# Mutating a minibinder against a MarR family regulator

The target is a MarR family transcriptional regulator from Hyphomicrobiales.

Target sequence: MTRALNLQWHSLAFSAFIFHEIVDNPQEDETPQSRLKQIGMMSVLYIMHQGHQQLTLSNIVELTGLTRTGVTETIDPLVRRGLLTEKFVKNSMGRGKARQFDIAPQILEKLRSFQPDSNSEPSER

Starting binder sequence: DEVERKIRKAARKAERLAKKLKSEKDDEEDIEAFLDIMDTIAFAEDFKRAIQIFFRLVDEVDEEMNQ

Co-folded model of the target and the binder:
Amino acid sequence: MTRALNLQWHSLAFSAFIFHEIVDNPQEDETPQSRLKQIGMMSVLYIMHQGHQQLTLSNIVELTGLTRTGVTETIDPLVRRGLLTEKFVKNSMGRGKARQFDIAPQILEKLRSFQPDSNSEPSER
Amino acid sequence: DEVERKIRKAARKAERLAKKLKSEKDDEEDIEAFLDIMDTIAFAEDFKRAIQIFFRLVDEVDEEMNQ
Repeated sequence: MTRALNLQWHSLAFSAFIFHEIVDNPQEDETPQSRLKQIGMMSVLYIMHQGHQQLTLSNIVELTGLTRTGVTETIDPLVRRGLLTEKFVKNSMGRGKARQFDIAPQILEKLRSFQPDSNSEPSER
Repeated sequence: DEVERKIRKAARKAERLAKKLKSEKDDEEDIEAFLDIMDTIAFAEDFKRAIQIFFRLVDEVDEEMNQ
């Protein structure tokens, strides 16, 4: 089993988990299109995370081709759901703060426990 | 090219999933279709183009509803 196949399995497991989290827990005034965008966005963000890319609005806009507003409209519900966390970081080029997102640590922890060849980190206290 | 063909195949599955999610509940067929889409995107030679096609197709479903 190669590392590439293991990474693929991680992405699929993540996507399946997110699919159920969003579809089984619809929020107020969500459309089905909005939920599909949210599911796809989380999957894309995970792939970016595995590729060590910063999850900033600029990077996400560039990668998805959505407008900045389209990205924020998709991401804000994900932060509210607790699937993403948000922090403000210094913009290396600017004077203001940029929104940076991270996949919620509890989700990453769950995926780590599902890894077949890396399931050597049991939940020990 | 090969990338375009794979993306179009995934796009048809994404369109079907978006229409199902519009109306109701998930089922095993829906999650399998979504996972196939994500797998296609993850291994596309042009990863960025594949992602952009996915989001474009999801938006097209909304456009159909407005006509």

Every structure and every effect on binding described here is a computer prediction rather than a measurement.

## Design 1: Ile31Gly and Lys48Ile

With Ile31Gly and Lys48Ile, computed binding goes down sharply, and the starting design remains the incumbent. Originally, binder Ile31 on helix 2 rests against target Ala16, Phe19 and His20. Binder Lys48 on helix 3 lies against target Leu63 and forms a salt bridge with Glu62.

The mutant cannot be placed reliably on the target. Glycine removes a side chain and tends to loosen helices, while isoleucine cannot form a salt bridge, so either mutation could be responsible.

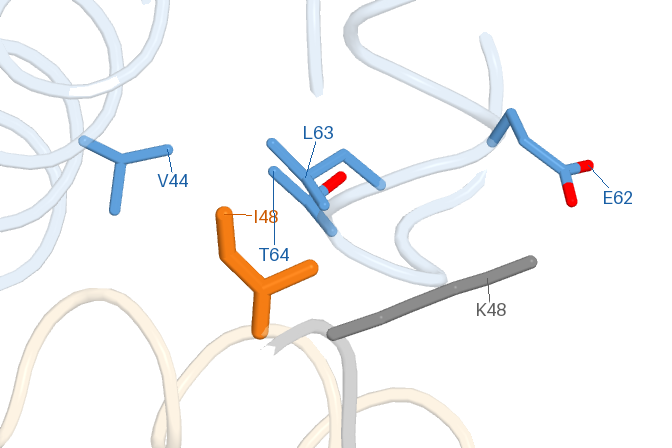
Lys48Ile laid onto the earlier pose, with the old side chain gray, the new one orange, and target Val44, Glu62, Leu63 and Thr64 blue. Throughout, dashed lines are the polar contacts of just the one model drawn; the text goes by what most predictions agree on, which may be fewer bonds.

## Design 2: Asp59Leu

Asp59Leu underperforms the incumbent in silico and is dropped. On binder helix 3, Asp59 hydrogen-bonds to target Gln33 and pairs with the positive charge of target Lys37. Leucine can do neither, which probably explains the decline, although the mutant gives no dependable binding arrangement to inspect.

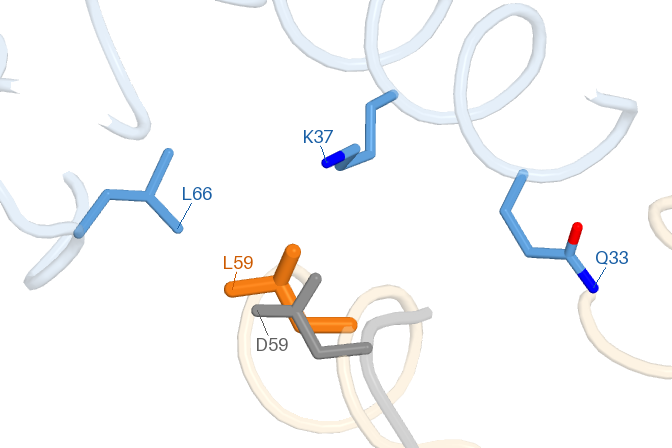
Asp59Leu beside target Gln33, Lys37 and Leu66.

## Design 3: Asp30Met and Ala42Leu

Asp30Met and Ala42Leu together outperform the incumbent in silico, and both are carried forward. On binder helix 2, Asp30 only grazes target Phe19, and Ala42 hardly reaches target Ile47. Their replacements extend further: Met30 meets target Phe19 and Val23, and Leu42 fits against target Ser11, Leu12 and Ile47.

Covering more nonpolar surface plausibly helps, though neither mutation is tested alone. Charge repulsion may persist nearby, since binder Asp27 replaces Asp26 as the close neighbour of target Asp24.

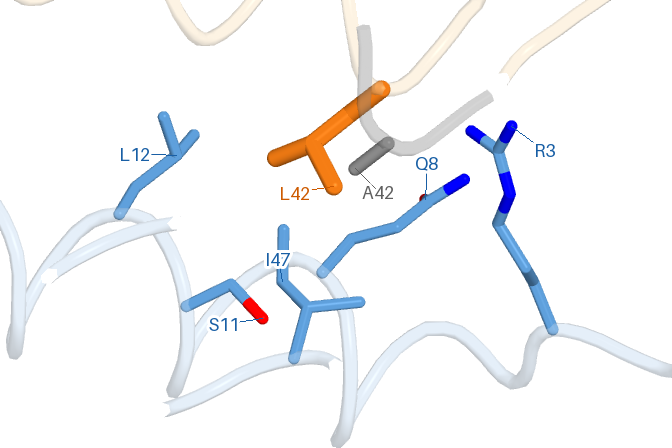
Ala42Leu among target Arg3, Gln8, Ser11, Leu12 and Ile47.

## Design 4: Met30Leu and Phe43Ser

Combining Met30Leu with Phe43Ser leaves computed binding about level, so the incumbent stays. Binder Leu30 still touches target Phe19 but lacks methionine's contact with Val23. Further along binder helix 2, Ser43 hydrogen-bonds to target Gln8, against which the phenylalanine had rested. Binder Val58 also loses target Leu36. These changes may each be minor, or they may cancel.

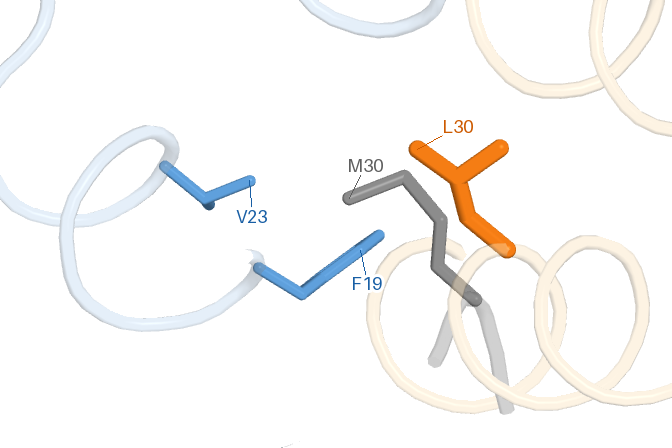
Met30Leu next to target Phe19 and Val23.

## Design 5: Asp59Phe

Computed binding goes down with Asp59Phe, which is not kept. The ring lies against target Lys37, Leu66 and Gly70, and binder Phe55 gains contact with target Gly40 and Val44. However, aspartate's hydrogen bond to target Gln33 and salt bridge to Lys37 are gone. Together with Asp59Leu, this suggests that nonpolar packing is a poor substitute for those polar interactions.

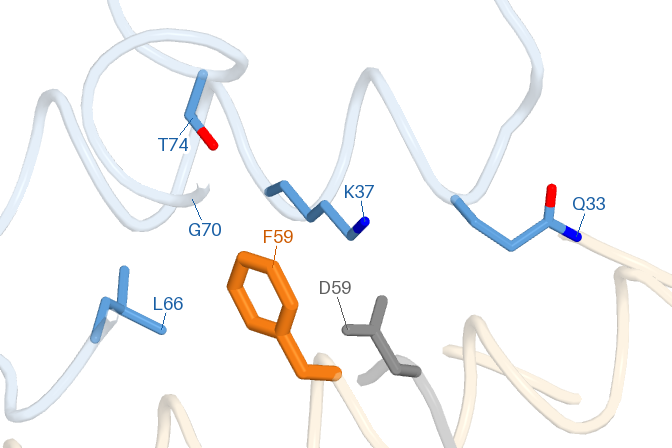
Asp59Phe with target Gln33, Lys37, Leu66, Gly70 and Thr74.

## Design 6: Phe55Trp

The Phe55Trp design underperforms in silico, leaving the incumbent in place. On binder helix 3, Phe55 sits against target Met41, Thr64 and Leu66. Tryptophan keeps Met41 and Leu66, loses Thr64, and adds Lys37 and Gly40.

The binder also shifts, separating its Ile31 from target Ala16 and its Leu42 from target Leu12. The larger ring may fit only at the expense of packing on the neighbouring helix.

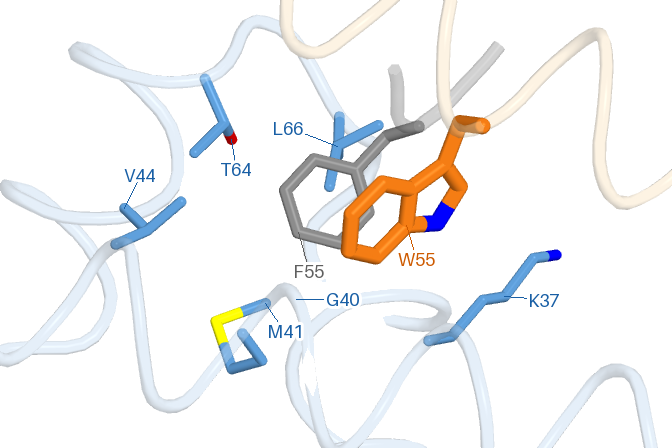
Phe55Trp amid target Lys37, Gly40, Met41, Thr64 and Leu66.

## Design 7: Gln52Arg

Gln52Arg roughly matches the incumbent in silico and is not adopted. From binder helix 3, Gln52 hydrogen-bonds to the backbone of target Glu62 and Leu63 and touches Thr64 and Gly65, where a target helix gives way to a loop. Arginine preserves all of this except the bond to Leu63, so another long hydrogen-bond donor appears adequate.

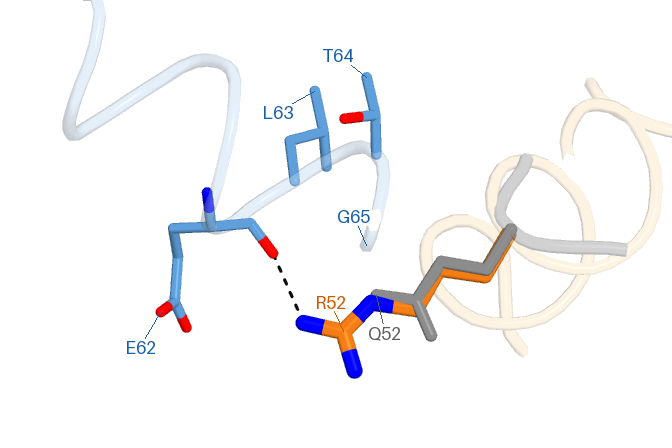
Gln52Arg alongside target Glu62, Leu63, Thr64 and Gly65.

## Design 8: Leu35Arg

Leu35Arg sends computed binding down and is discarded. Leu35, on binder helix 2, contacts target Leu12 and Ala16, whereas arginine retains only Leu12. Further along, binder Leu42 loses target Ser11 and Leu12, and binder Phe43 loses target Gln8. A long, charged side chain probably suits this nonpolar patch poorly and unsettles its neighbours, despite some new contacts elsewhere.

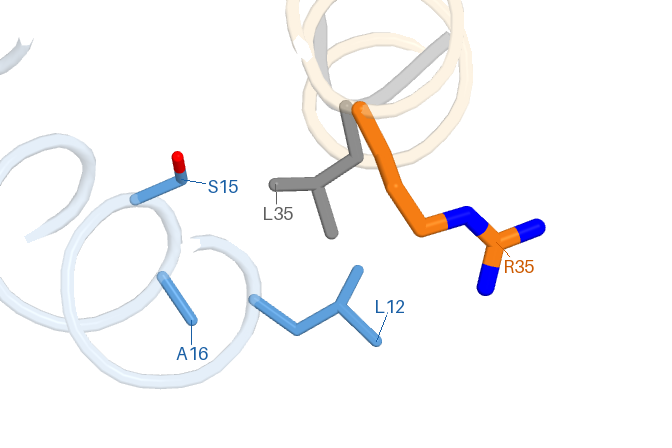
Leu35Arg facing target Leu12, Ser15 and Ala16.

## Design 9: Ile41Asn and Val58His

The design carrying Ile41Asn and Val58His underperforms by a wide margin in silico, and neither mutation is kept. In the incumbent, Val58 on helix 3 nestles against target Gln33, Leu36 and Lys37, while Ile41 on helix 2 has no consistent target contact.

No trustworthy complex emerges for the mutant. Histidine may be too bulky or polar for valine's place, or asparagine may weaken the binder's own fold. This pairing cannot separate the two possibilities.

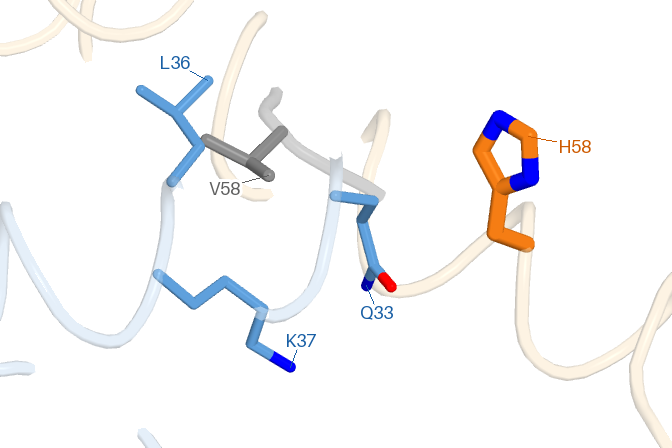
Val58His laid onto the earlier pose, near target Gln33, Leu36 and Lys37.

## Design 10: Phe55Ser

With Phe55Ser alone, computed binding goes down steeply, and the incumbent stands. Serine is small and polar, with little to replace the ring's packing against target Met41, Thr64 and Leu66, and the binder's placement becomes uncertain. Because nothing else is mutated, the result points to binder Phe55 as an anchor of the interface.

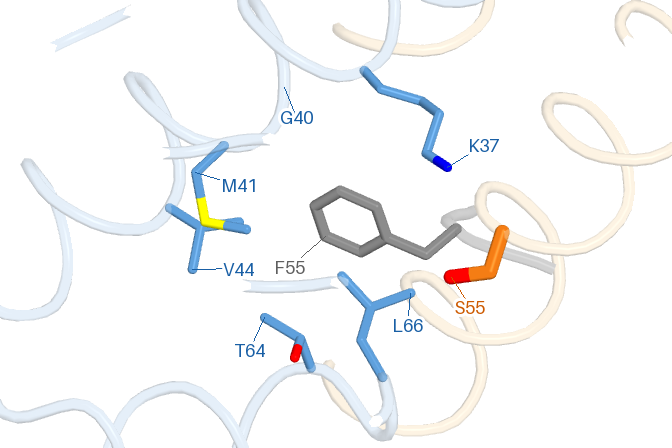
Phe55Ser laid onto the earlier pose, with target residues including Met41, Thr64 and Leu66.

## Design 11: Glu15Leu

With Glu15Leu alone, computed binding goes up greatly, making this the new incumbent. Glu15 on binder helix 1 merely brushes target Gln33 and Leu36. Leucine settles against both and also reaches target Pro32, while binder Phe55 picks up target Lys37.

The target's proline and leucine offer hydrocarbon surface. A nonpolar side chain can probably cover it without the cost of stripping water from a charged group.

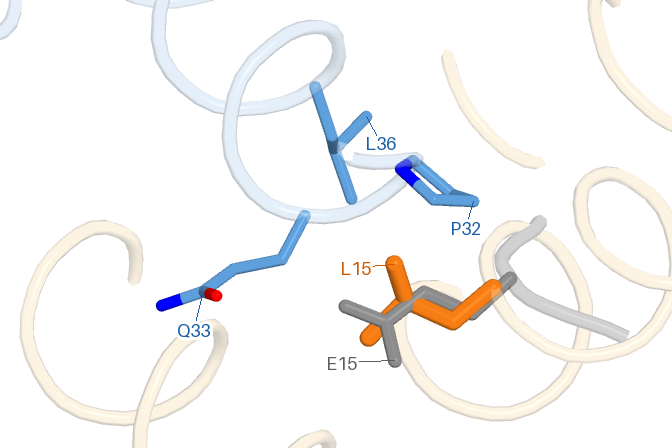
Glu15Leu beside target Pro32, Gln33 and Leu36.

## Design 12: Asp27Lys and Ile31Leu

Asp27Lys plus Ile31Leu outperforms the incumbent in silico and replaces it. On binder helix 2, Asp27 makes only glancing contact with target Phe19, whereas Lys27 lies along target Val23 and forms a salt bridge with Asp24. Binder Leu31 keeps isoleucine's contacts with target Ala16 and Phe19 but not His20.

Packing elsewhere adjusts, with binder Ala14 gaining target Leu36 and binder Leu15 losing target Pro32. Putting a positive charge beside target Asp24 is an appealing explanation, but the two mutations share the credit.

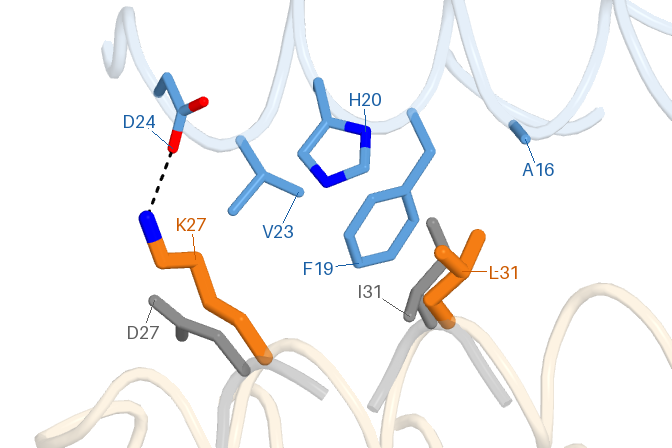
Ile31Leu and Asp27Lys with target Ala16, Phe19, His20, Val23 and Asp24.

## Design 13: Leu31Met

Computed binding hardly moves with Leu31Met, so leucine stays. Methionine holds the contacts with target Ala16 and Phe19 and adds His20. The position seems to accept nonpolar side chains of similar size, and reaching target His20 brings no evident benefit.

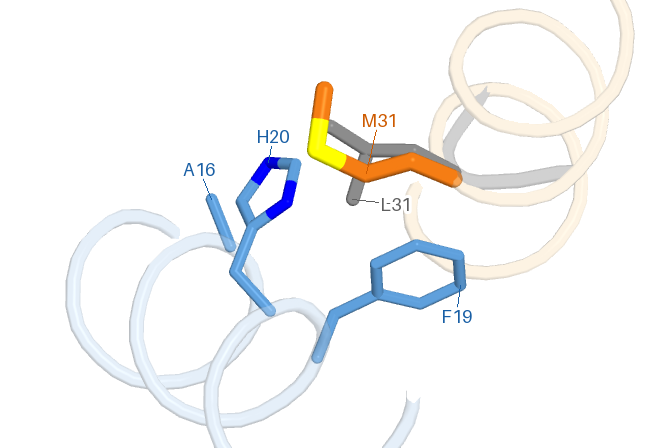
Leu31Met opposite target Ala16, Phe19 and His20.

## Design 14: Leu15Ala and Met38Phe

Together, Leu15Ala and Met38Phe underperform in silico and are set aside. Where binder Leu15 rests on target Gln33 and Leu36, alanine scarcely reaches Leu36. On binder helix 2, Met38 touches target Ser43, and phenylalanine adds Gly40, Val44 and Ile47.

Meanwhile, binder Ala14, Phe34 and Val58 all lose target Leu36, although binder Met30 gains it. Poorer coverage of Leu36 may explain the decline, whether it arises from the smaller side chain, the bulkier one or both.

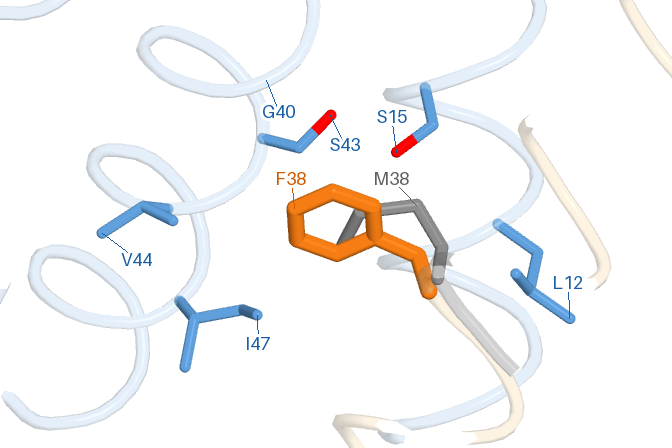
Met38Phe with target residues including Gly40, Ser43, Val44 and Ile47.

## Design 15: Phe43Asn and Phe55Tyr

Phe43Asn with Phe55Tyr performs about as well as the incumbent in silico, and neither is carried forward. Binder Asn43 exchanges packing against target Gln8 for a hydrogen bond, as serine does in Design 4. Binder Tyr55 preserves the contacts with target Met41, Thr64 and Leu66, touches Lys37, and hydrogen-bonds to the backbone of Lys37 and Met41.

A phenylalanine-sized ring thus appears to suit position 55, while the added hydrogen bonds yield no net predicted gain.

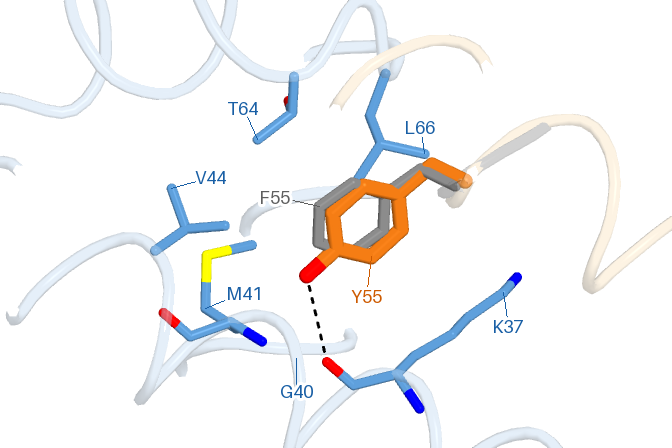
Phe55Tyr among target Lys37, Gly40, Met41, Thr64 and Leu66.

## Design 16: Arg8Lys and Gln52Arg

After Arg8Lys and Gln52Arg, computed binding is essentially unchanged, and the incumbent holds. Position 8 on binder helix 1 makes no lasting target contact with either side chain. This time binder Arg52 reproduces glutamine's hydrogen bonds to the backbone of both target Glu62 and Leu63, along with its packing against Thr64 and Gly65. Arginine again looks like an equivalent substitute.

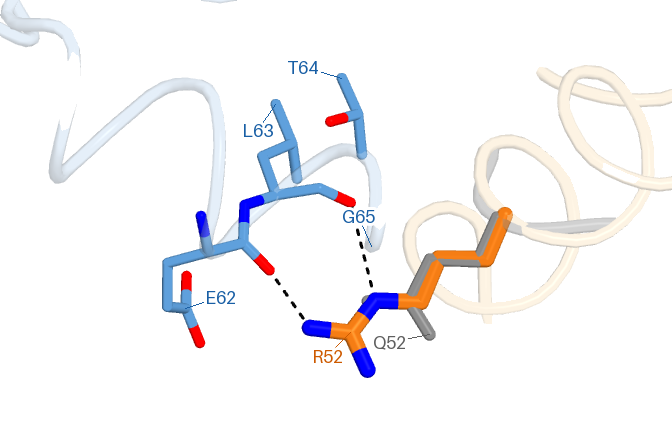
Gln52Arg near target Glu62, Leu63, Thr64 and Gly65.

## Design 17: Ala18Tyr and Asp62Asn

Pairing Ala18Tyr with Asp62Asn brings computed binding down, so both are dropped. Ala18 on binder helix 1 just skims target Pro32, while tyrosine lies against Pro32 and Arg35. On binder helix 3, Asn62 keeps aspartate's contact with target Gln33 and adds a hydrogen bond to it. Packing increases elsewhere too, so the contacts do not explain this result.

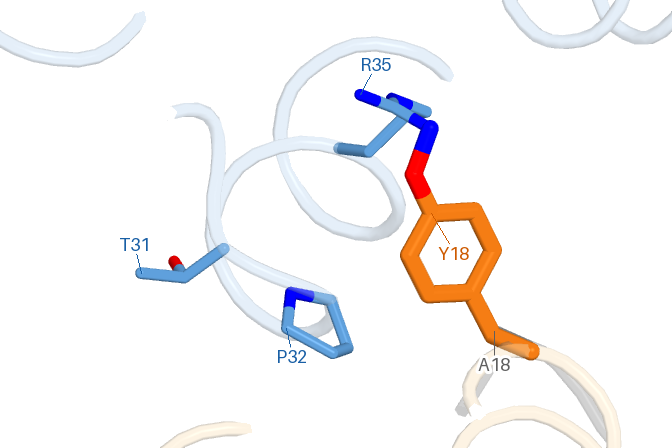
Ala18Tyr next to target Thr31, Pro32 and Arg35.

## Design 18: Ile51Trp

Ile51Trp runs roughly even with the incumbent in silico and is not retained. Ile51 on binder helix 3 contacts target Val44, Leu63 and Thr64. Tryptophan keeps Val44 but trades the others for Gly40 and Ser43. Binder Leu42 loses target Ile47, and binder Gln52 loses its hydrogen bond to the backbone of target Leu63. The new packing may simply offset what is displaced.

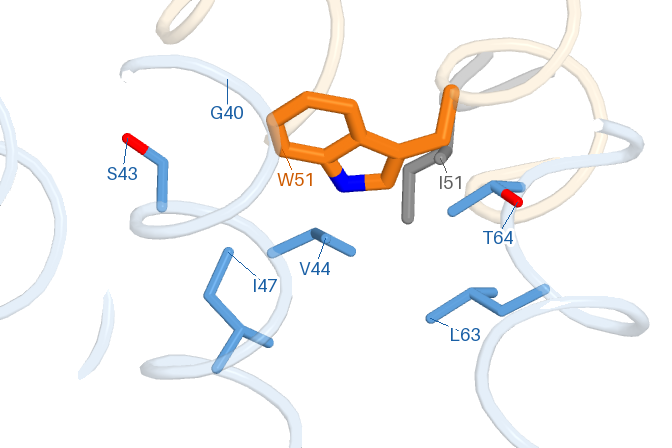
Ile51Trp amid target Gly40, Ser43, Val44, Ile47, Leu63 and Thr64.

## Design 19: Leu15Met and Phe47Tyr

Leu15Met and Phe47Tyr make little difference to computed binding, and the incumbent remains. Binder Met15 touches target Pro32 and Gln33, where leucine touches Gln33 and Leu36, so a sizeable nonpolar group still occupies the patch. On binder helix 3, Phe47 rests against target Ile47, while tyrosine makes only faint contact with target Ile47, Gln53 and Leu63. Both conservative mutations seem tolerated, at least together.

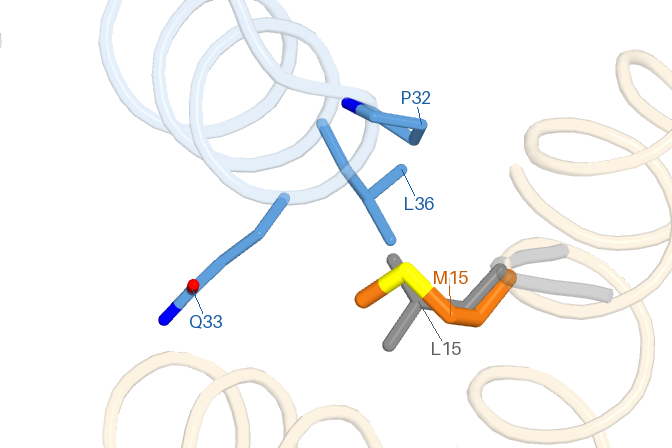
Leu15Met facing target Pro32, Gln33 and Leu36.

## The best design overall

Design 12 is the final incumbent and far outperforms the starting binder in silico. It carries Glu15Leu, Asp27Lys, Asp30Met, Ile31Leu and Ala42Leu, and its interface is predicted with confidence.

Final binder sequence: DEVERKIRKAARKALRLAKKLKSEKDKEEMLEAFLDIMDTILFAEDFKRAIQIFFRLVDEVDEEMNQ

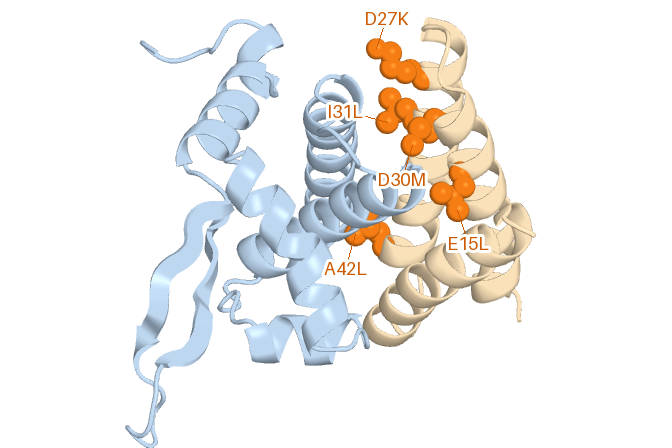
The whole final complex, with the target pale blue, the binder pale orange, and side chains that differ from the start as orange spheres.

## What this target wants from a binder

The predictions favor nonpolar side chains spread across the target's helices. Binder position 15 does well with leucine, or apparently methionine, near target Pro32, Gln33 and Leu36. On binder helix 2, leucine or methionine suits positions 30 and 31 around target Phe19, and leucine suits positions 35 and 42 near target Leu12. Binder position 55 calls for a single aromatic ring against target Met41, Thor64 and Leu66.

Around this packing, the predictions favor matched polar groups: aspartate at binder position 59 for target Gln33 and Lys37, and glutamine or arginine at position 52 for the target backbone around Glu62. Binder Lys27 and Lys48, opposite target Asp24 and Glu62, also look worth keeping, as does binder Val58, although their support comes from paired mutations. Binder positions 43, 47 and 51 tolerate the replacements tried.

For predicted binding, avoid nonpolar replacements at binder position 59, arginine at 35, and serine or tryptophan at 55. The paired mutations also advise caution with glycine at 31, alanine at 15 and asparagine at 41. Extra bulk or an extra hydrogen bond is not enough in itself: the predictions favor side chains that match the local target surface while leaving the rest of the interface seated.